The target is a UmuC domain-containing protein from Enterococcus, and the sequence used here may be just one domain of it.

Target sequence: MDWNDNPKFIYEKEPSLDILCIDCKSFYSSVECVERGLNPLTTKLVVMSYPSDNPEERGSGLILASSPAAKKEYGISNVSRARDLPFPYPDDLIIAAPRMSYYMKKNMEINNVYRKYADENNHSVFSVDETFLDVTDSLKLYGCTTADELARIIQIDVCRTTGIYTTVGIGENCWLAKAALDLYM

The binder is a nanobody, numbered sequentially along its chain rather than by an antibody scheme.

Starting design: QVQLQESGGGLVMTGGSLRLSCAVSGRFLNGFALAWFRQAPGKEREFVSGMIWRDGSTYSADSVKDRFTISRDKTKNTVYLQMNSLKPEDTAVYYCAAGFLSSSGPYSSRDMYIYWGQGTQVTVSS

Here is the predicted structure of the unmutated complex.
């Protein structure tokens, strides 16, 4: 009866997915900027563990995150310690203590935005600042023909809702989307 | 919410071995880093060994990396610390900790972790 049923034909039609890997730009420092009513792209801010006024302990702090402006002005892009910064700290540099519970709350706010665009099974929180979305079934709902069009809609929504800027990699699976993000960055 | 419960501490002779366990409850563990910290009397809590739950990659403090091994059992949601060649200076309360993964690291910093167990005592006698 089913001698014409060819499983190889079925296997050759595996779905091509539209996967987004979305990264929150300089997340900890961006959150600290937004909560202060400051621009995350232009404000000079670092998130630092164990800041100290004690000269003998001054250099022990870890720089956990740095805003783009602080990286540019003070050469922080590879700095891991407070001792690599001028001391006393420059007047225009904001030193913020880490608030990891608060960053997790902000992550939840951002991921609530993502839920408009992918249901629970198509939404995977990868880290506090990276999330995967499978938007394959969502493109039509938003009038999009490409994943890039929907990615831009999502980025605008996140920024308007939370003040957080994002970068997106797009691929047919999670590995390709992550690779695209890493190349773009 | 993530809850952590350590077990397996106790008294052990110098040169001996001990395995600590940390039972982890909660959803979406693939978004977390897990770590062991320790605190000796009068000292600050210090990083021992940690891992990225999702891919099993590990990192350890230089002072223990040749003697301690962190591992996991994904079916039991449990993290282990195998401690070999124990020394008196390893005596401490050992804490299990969890924190969200971040592209920014470093995962050796105590400030990356927000969920903590109550601790289990390890005492290494001469």
């Amino acid at each position: 009866m089913d001698w014409n049923d060819n499983p190889k034909f079925i296997y050759e039609k595996e779905p091509s997915l539209d996967i987004l890997c979305i990264d929150c730009k300089s997340f900890y420092s961006s959150v600290e900027c937004v909560e202060r009513g400051l621009n995350p792209l232009t404000t000079k801010l670092v998130v630092m563990s164990y800041p100290s006024d004690n000269p003998e302990e001054r250099g022990s702090g870890l720089i956990l995150a740095s805003s783009p402006a602080a990286k540019k002005e003070y050469g922080i892009s590879n700095v891991s310690r407070a001792r690599d910064l001028p001391f006393p700290y420059p007047d225009d540099l904001i030193i913020a203590a880490p608030r990891m519970s608060y960053y997790m709350k902000k992550n939840m706010e951002i991921n609530n935005v993502y839920r408009k665009y992918a249901d629970e099974n198509n939404h995977s929180v990868f880290s506090v600042d990276e999330t995967f979305l499978d938007v394959t079934d969502s493109l039509k709902l938003y009038g999009c023909t490409t994943a890039d069009e929907l990615a831009r809609i999502i980025q605008i929504d996140v920024c308007r809702t939370t003040g957080i800027y994002t970068t997106v990699g797009i691929g047919e699976n999670c590995w390709l989307a992550k690779a695209a993000l890493d190349l773009y960055m | 919410q993530v809850q952590l419960q350590e077990s397996g501490g106790g008294l052990v002779m110098t040169g001996g071995s001990l395995r600590l366990s940390c039972a982890v409850s909660g959803r979406f563990l693939n978004g977390f880093a897990l770590a062991w910290f320790r605190q000796a009397p009068g000292k600050e809590r210090e990083f021992v060994s940690g891992m990225i739950w999702r891919d099993g990659s590990t990192y350890s403090a230089d002072s223990v990396k040749d003697r301690f091994t962190i591992s996991r059992d994904k079916t039991k949601n449990t993290v282990y610390l195998q401690m070999n060649s124990l020394k008196p200076e390893d005596t401490a309360v050992y804490y299990c900790a969890a924190g969200f993964l971040s592209s920014s690291g470093p995962y050796s910093s105590r400030d990356m972790y927000i969920y903590w167990g109550q601790g289990t005592q390890v005492t290494v006698s001469s």

The site spans the target's helical residues Y28, M100 and M104, strand residues L64, F126 and S127, and loop residues S49, P98, V128 and D129. The nanobody meets it mostly through CDR3, its third binding loop. Every structure and outcome here is computed, and none is confirmed by experiment. Each candidate makes one or two swaps in the reference, the best design so far.

## Candidate 1: position 102

Binder S102, in CDR3, rests against target Y28 and hydrogen-bonds to it. What does S102->R do to binding?

Result: It sharply impairs predicted binding. No reliable pose emerges, perhaps because arginine is too long for the space serine fills.

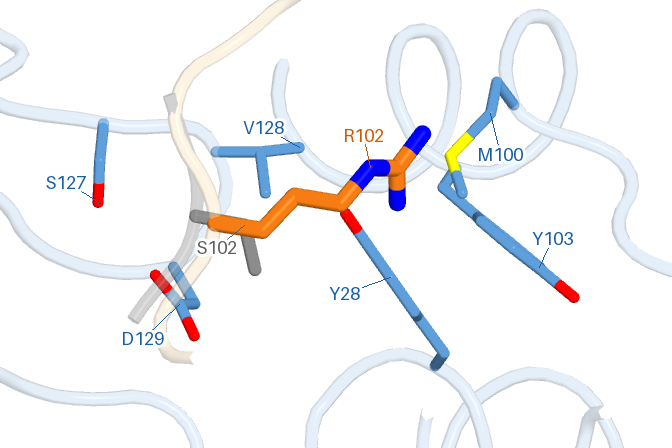
S102->R laid onto the earlier pose near target Y28 and D129, with the old side chain gray, the new one orange and target residues blue. Dashes in these pictures mark polar contacts in a single prediction; a bond that most other predictions lack is treated as absent in the text.

## Candidate 2: position 104

Binder S104, in CDR3, only grazes target Y28, L64 and D129. Is S104->V an improvement?

Result: No, it is predicted to be a big step backward. The binder finds no convincing placement. Valine's branched side chain may crowd this spot or strain the loop.

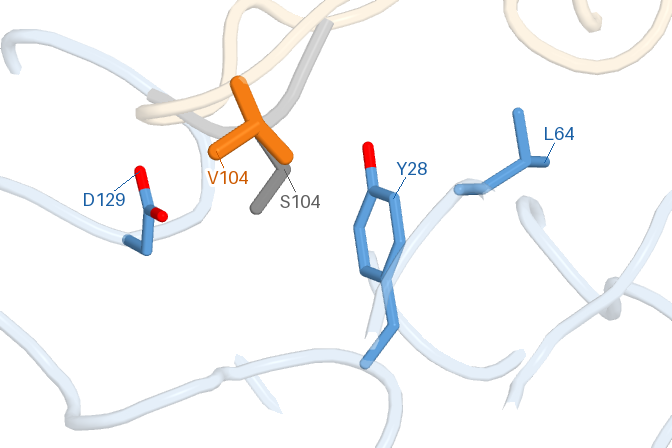
S104->V laid onto the earlier pose, near target Y28, L64 and D129.

## Candidate 3: position 106

Binder P106, in CDR3, leans on target L64. Does P106->H make a stronger binder, a weaker one, or no change?

Result: A stronger binder, by prediction, and the new reference. Histidine keeps L64 and also reaches target L62, so its ring probably covers more of this hydrophobic patch.

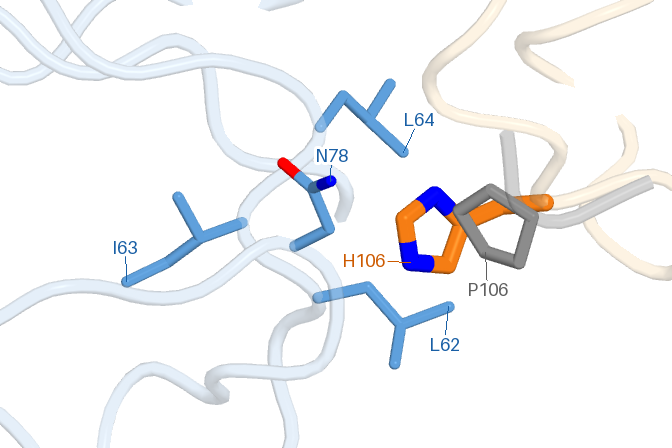
P106->H beside target L62, I63, L64 and N78.

## Candidate 4: positions 31 and 106

Binder G31, in CDR1, has no lasting target contact, while H106 lies against target L62 and L64. How do G31->L and H106->P affect binding?

Result: They greatly impair predicted binding, leaving no dependable pose. This candidate is simply the starting design with leucine at 31. Since that design does dock, leucine is the likely cause of the lost pose.

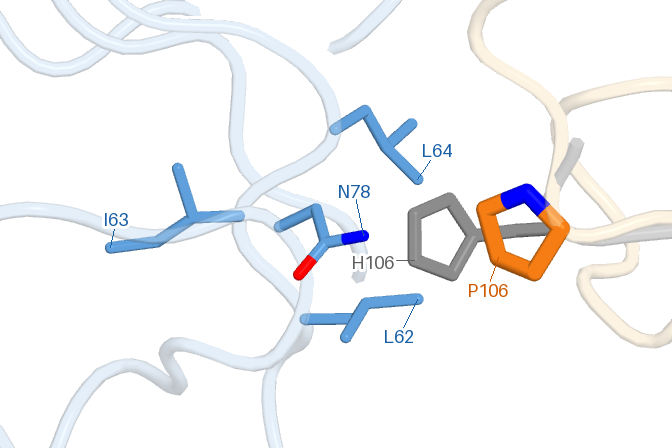
H106->P beside target L62, I63, L64 and N78.

## Candidate 5: positions 28 and 104

Binder F28, in CDR1, touches target V125, and binder S104 now hydrogen-bonds to the backbone of target L64. Do F28->H and S104->G improve on the reference?

Result: No, the prediction is on par, and the reference stays. Neither new residue holds a contact, suggesting that both old interactions are dispensable. Unlike valine, glycine at 104 adds no bulk.

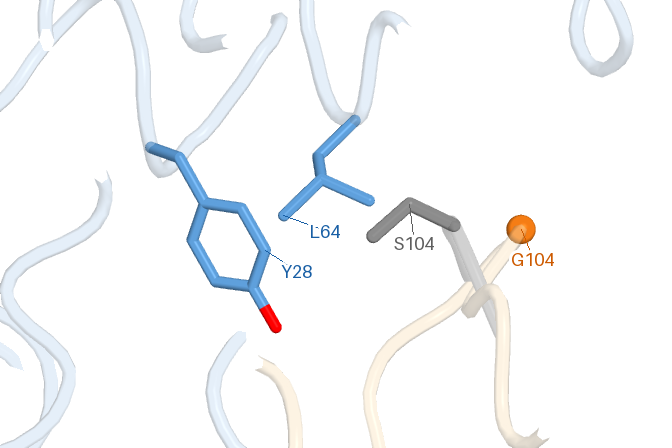
S104->G near target Y28 and L64.

## Candidate 6: position 101

Binder L101, in CDR3, sits against target S127 and forms a backbone-to-backbone hydrogen bond with target V128. Is L101->T stronger, weaker or unchanged?

Result: Stronger in the model, so it becomes the reference. The backbone bond survives while the S127 contact goes. Threonine is compact and favors an extended backbone, which may suit this pairing.

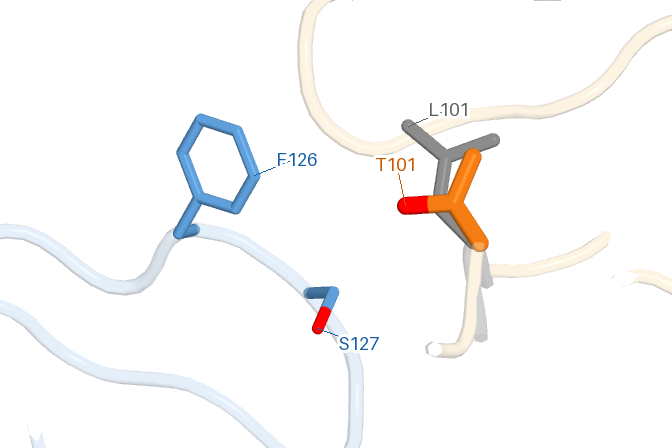
L101->T beside target F126 and S127.

## Candidate 7: positions 100 and 103

In CDR3, binder F100 presses on target M104, and binder S103 hydrogen-bonds to target D129 through both backbone and side chain. What do F100->V and S103->N do to binding?

Result: They impair predicted binding. Valine touches target W3, M104 and V128. Asparagine keeps the backbone bond to D129 but turns its side-chain bonding to target D23 and E130. Losing the aromatic ring or serine's bond could be responsible, but the swaps cannot be separated.

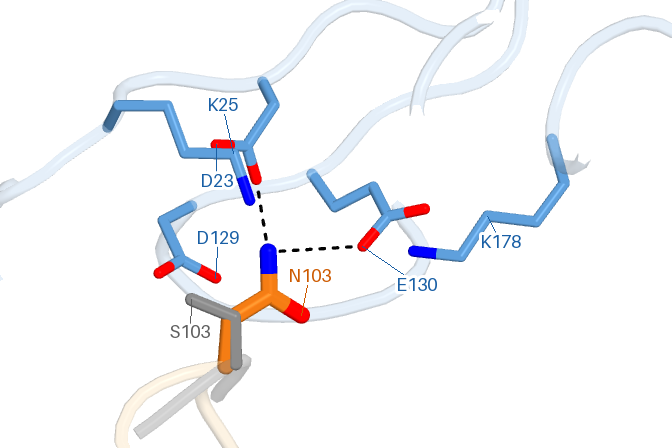
S103->N among target D23, K25, D129, E130 and K178.

## Candidate 8: positions 30 and 99

Neither binder N30, in CDR1, nor G99, in CDR3, stays in touch with the target. Are N30->D and G99->A an improvement?

Result: Yes, a predicted improvement, and both carry forward. The new residues make no steady contact either. However, binder F100 gains target N107, S127 and V128, while binder H106 loses a hydrogen bond to the backbone of target N78. Alanine may steady the loop next to F100, though the aspartate could also contribute.

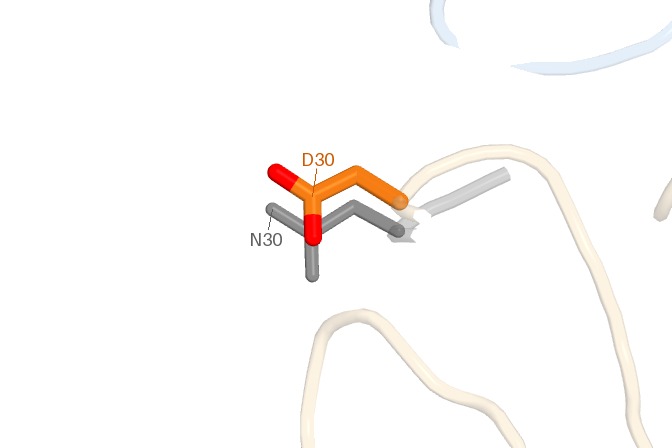
N30->D, with no target residue close enough to draw.

## Candidate 9: position 101

Binder T101 holds the backbone bond to target V128. Where does T101->E fall: stronger, weaker or unchanged?

Result: Weaker, by prediction. That bond remains and binder H106 gains one to the backbone of target I63, but binder F100 loses target N107 and binder Y115 loses target M104. A long, charged side chain may unsettle nearby packing. Of the residues tried here, the shortest fares best.

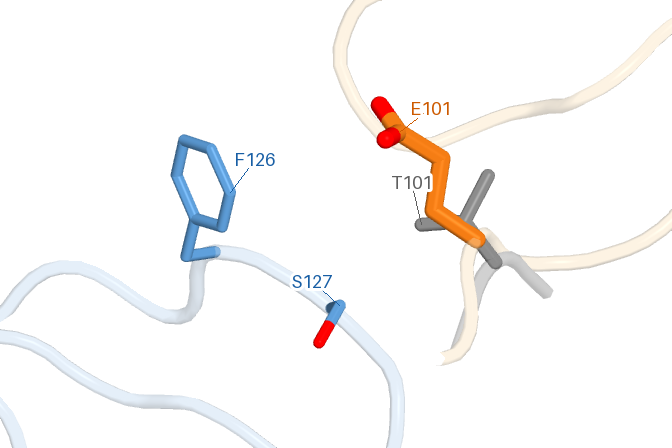
T101->E beside target F126 and S127.

## Candidate 10: position 31

Binder G31 now just brushes target F126. What does G31->R do to binding?

Result: It enhances predicted binding and becomes the reference. Arginine lies against target V125 and hydrogen-bonds to its backbone. A flexible stem with a polar tip plausibly suits this exposed strand in a way leucine cannot.

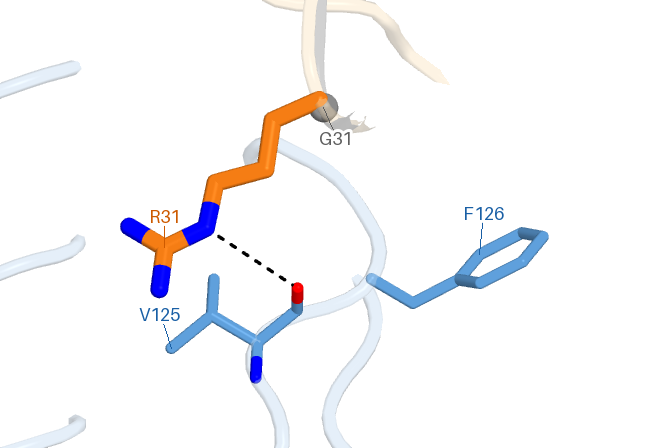
G31->R beside target V125 and F126.

## Candidate 11: positions 30 and 110

Binder D30 and R110, the latter in CDR3, have no persistent target contacts. Do D30->S and R110->K beat the reference?

Result: No, they are predicted to be on par and are not kept. Serine stays clear of the target, and lysine only skims target Y50. This hints that A99 matters more than D30 in candidate 8, though no swap isolates it.

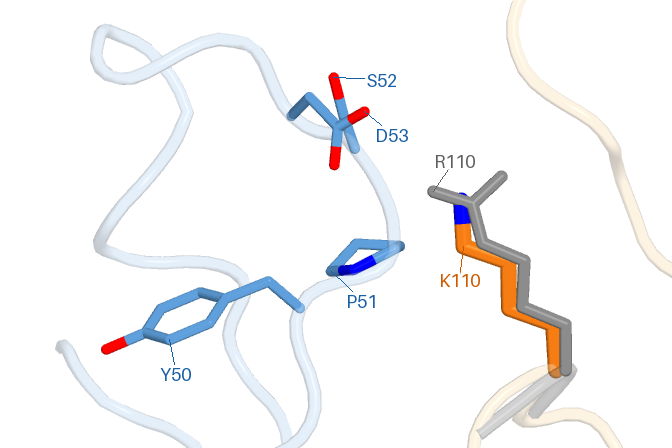
R110->K near target Y50, P51, S52 and D53.

## Candidate 12: position 31

Binder R31 rests on target V125 and bonds to its backbone. Does R31->I come out stronger, weaker or the same?

Result: Much weaker in the model. Isoleucine touches target V125 and S127, but its side chain cannot hydrogen-bond. Together with the leucine result, this suggests that hydrophobic bulk is a poor fit here.

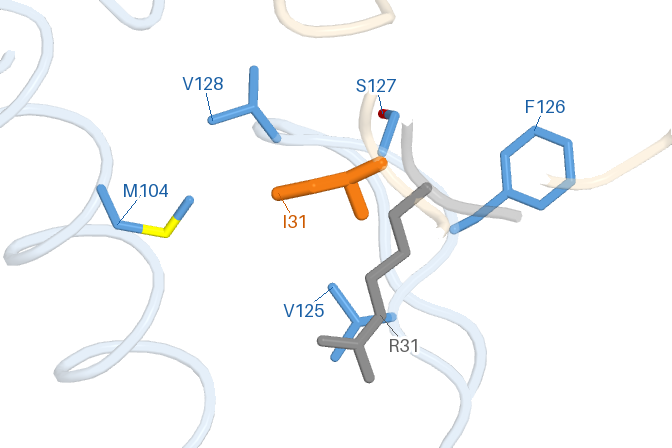
R31->I near target M104, V125, F126, S127 and V128.

## Candidate 13: position 111

Binder D111, in CDR3, nestles against target S49 and P98. How does D111->L affect binding?

Result: It severely impairs predicted binding. Leucine touches the same residues, so the contacts do not explain the drop. Aspartate's charge or polarity may help hold the loop in shape.

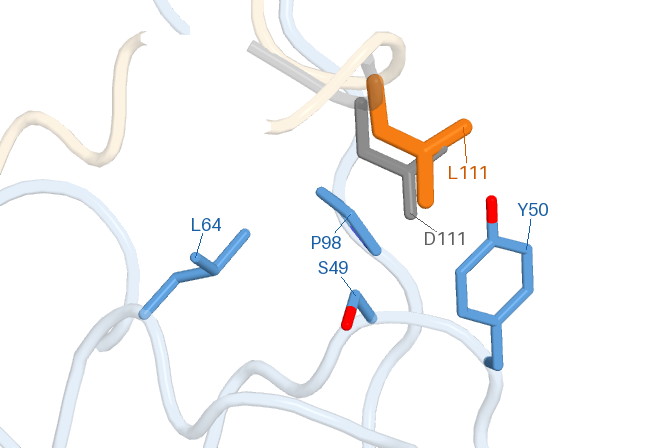
D111->L near target S49, Y50, L64 and P98.

## Candidate 14: position 115

Binder Y115, at the end of CDR3, leans on target M104. Is Y115->T an improvement?

Result: No, predicted binding is about level, and the reference stays. Threonine loses the contact at little apparent cost, perhaps because binder F100 and I114 also cover M104.

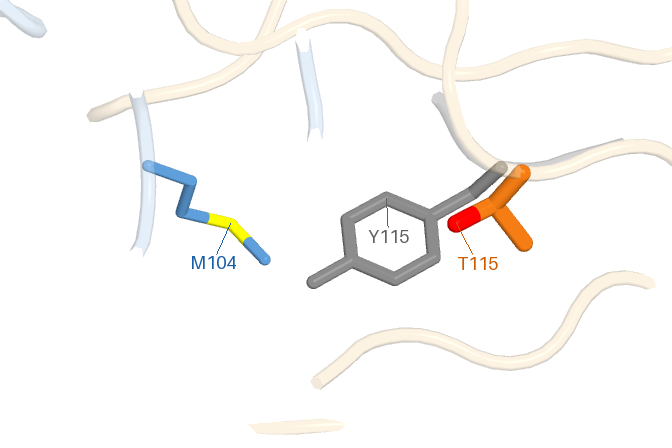
Y115->T beside target M104.

## Candidate 15: positions 31 and 111

Binder R31 bonds to the backbone of target V125, and D111 sits against target S49 and P98. Do R31->Y and D111->E give a stronger binder, a weaker one, or no change?

Result: A far weaker binder by prediction, with no trustworthy pose. Tyrosine may be too rigid, or glutamate too long despite keeping the charge. Both positions are sensitive to single swaps, so either could be responsible.

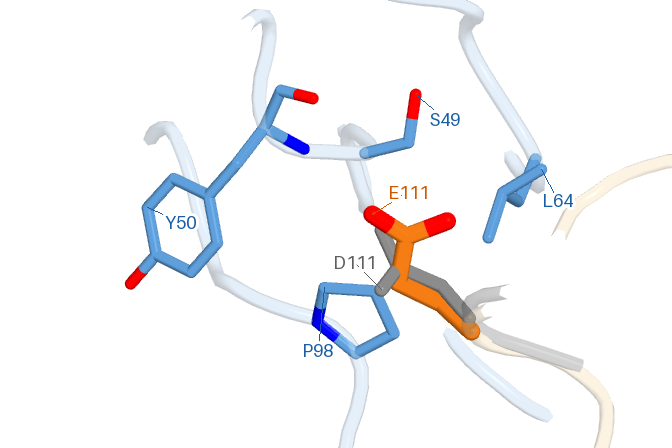
D111->E laid onto the earlier pose, near target S49, Y50, L64 and P98.

## Candidate 16: positions 102 and 114

Binder S102 hydrogen-bonds to target Y28, and I114, in CDR3, packs against target M100, S101 and M104. What do S102->I and I114->H do to binding?

Result: They greatly impair predicted binding, and the pose shifts. Isoleucine meets target Y28, V128 and D129 without serine's hydrogen bond, while histidine touches target P98 and M100. Binder F28 and R31 move onto target M104, R31 loses its bond to target V125, and binder F100 loses target N107 and S127. Extra bulk at 102 would fit the earlier arginine result, but either swap could drive the shift.

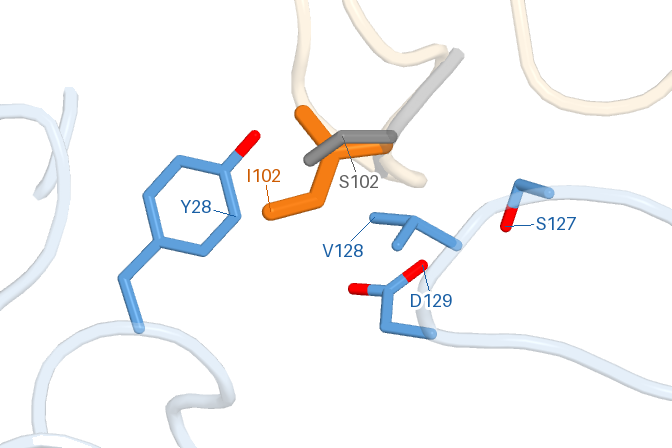
S102->I among target Y28, S127, V128 and D129.

## What the target wants

The best design overall is candidate 10, which carries N30->D, G31->R, G99->A, L101->T and P106->H. It has a confidently modelled interface and is predicted to bind far better than the start.

Final design: QVQLQESGGGLVMTGGSLRLSCAVSGRFLDRFALAWFRQAPGKEREFVSGMIWRDGSTYSADSVKDRFTISRDKTKNTVYLQMNSLKPEDTAVYYCAAAFTSSSGHYSSRDMYIYWGQGTQVTVSS

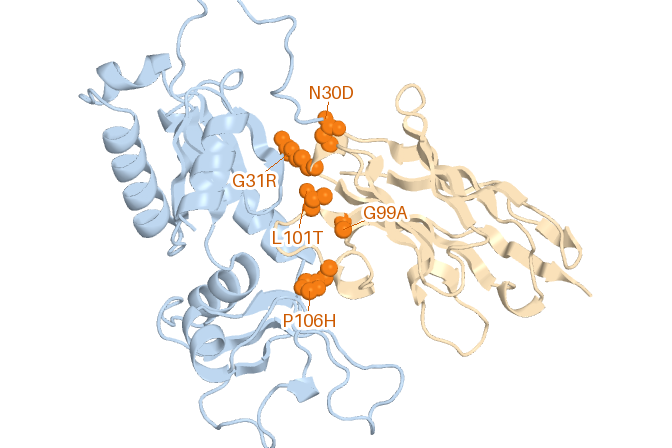
The final complex, with the target pale blue, the binder pale orange and side chains that differ from the start as orange spheres.

The predictions favor hydrogen bonds along the target's V125 to D129 stretch. Binder R31 and the untested R54 bond to the backbones of target V125 and F126, compact T101 pairs with target V128, and S103 holds target D129. Beside them, small, polar binder S102 bonds to target Y28.

Packing completes the modelled interface: binder F100, M112 and I114 cover the target's M100 and M104 helix, H106 covers target L62 and L64, and D111 sits by target S49 and P98. The evidence for keeping F100, S103 and I114 comes from paired swaps and is less certain.

On the binder, the predictions argue against branched hydrophobic residues at 31, glutamate at 101, added bulk at 102 or 104, and replacing aspartate at 111. Positions 28, 30, 110 and 115 look more forgiving.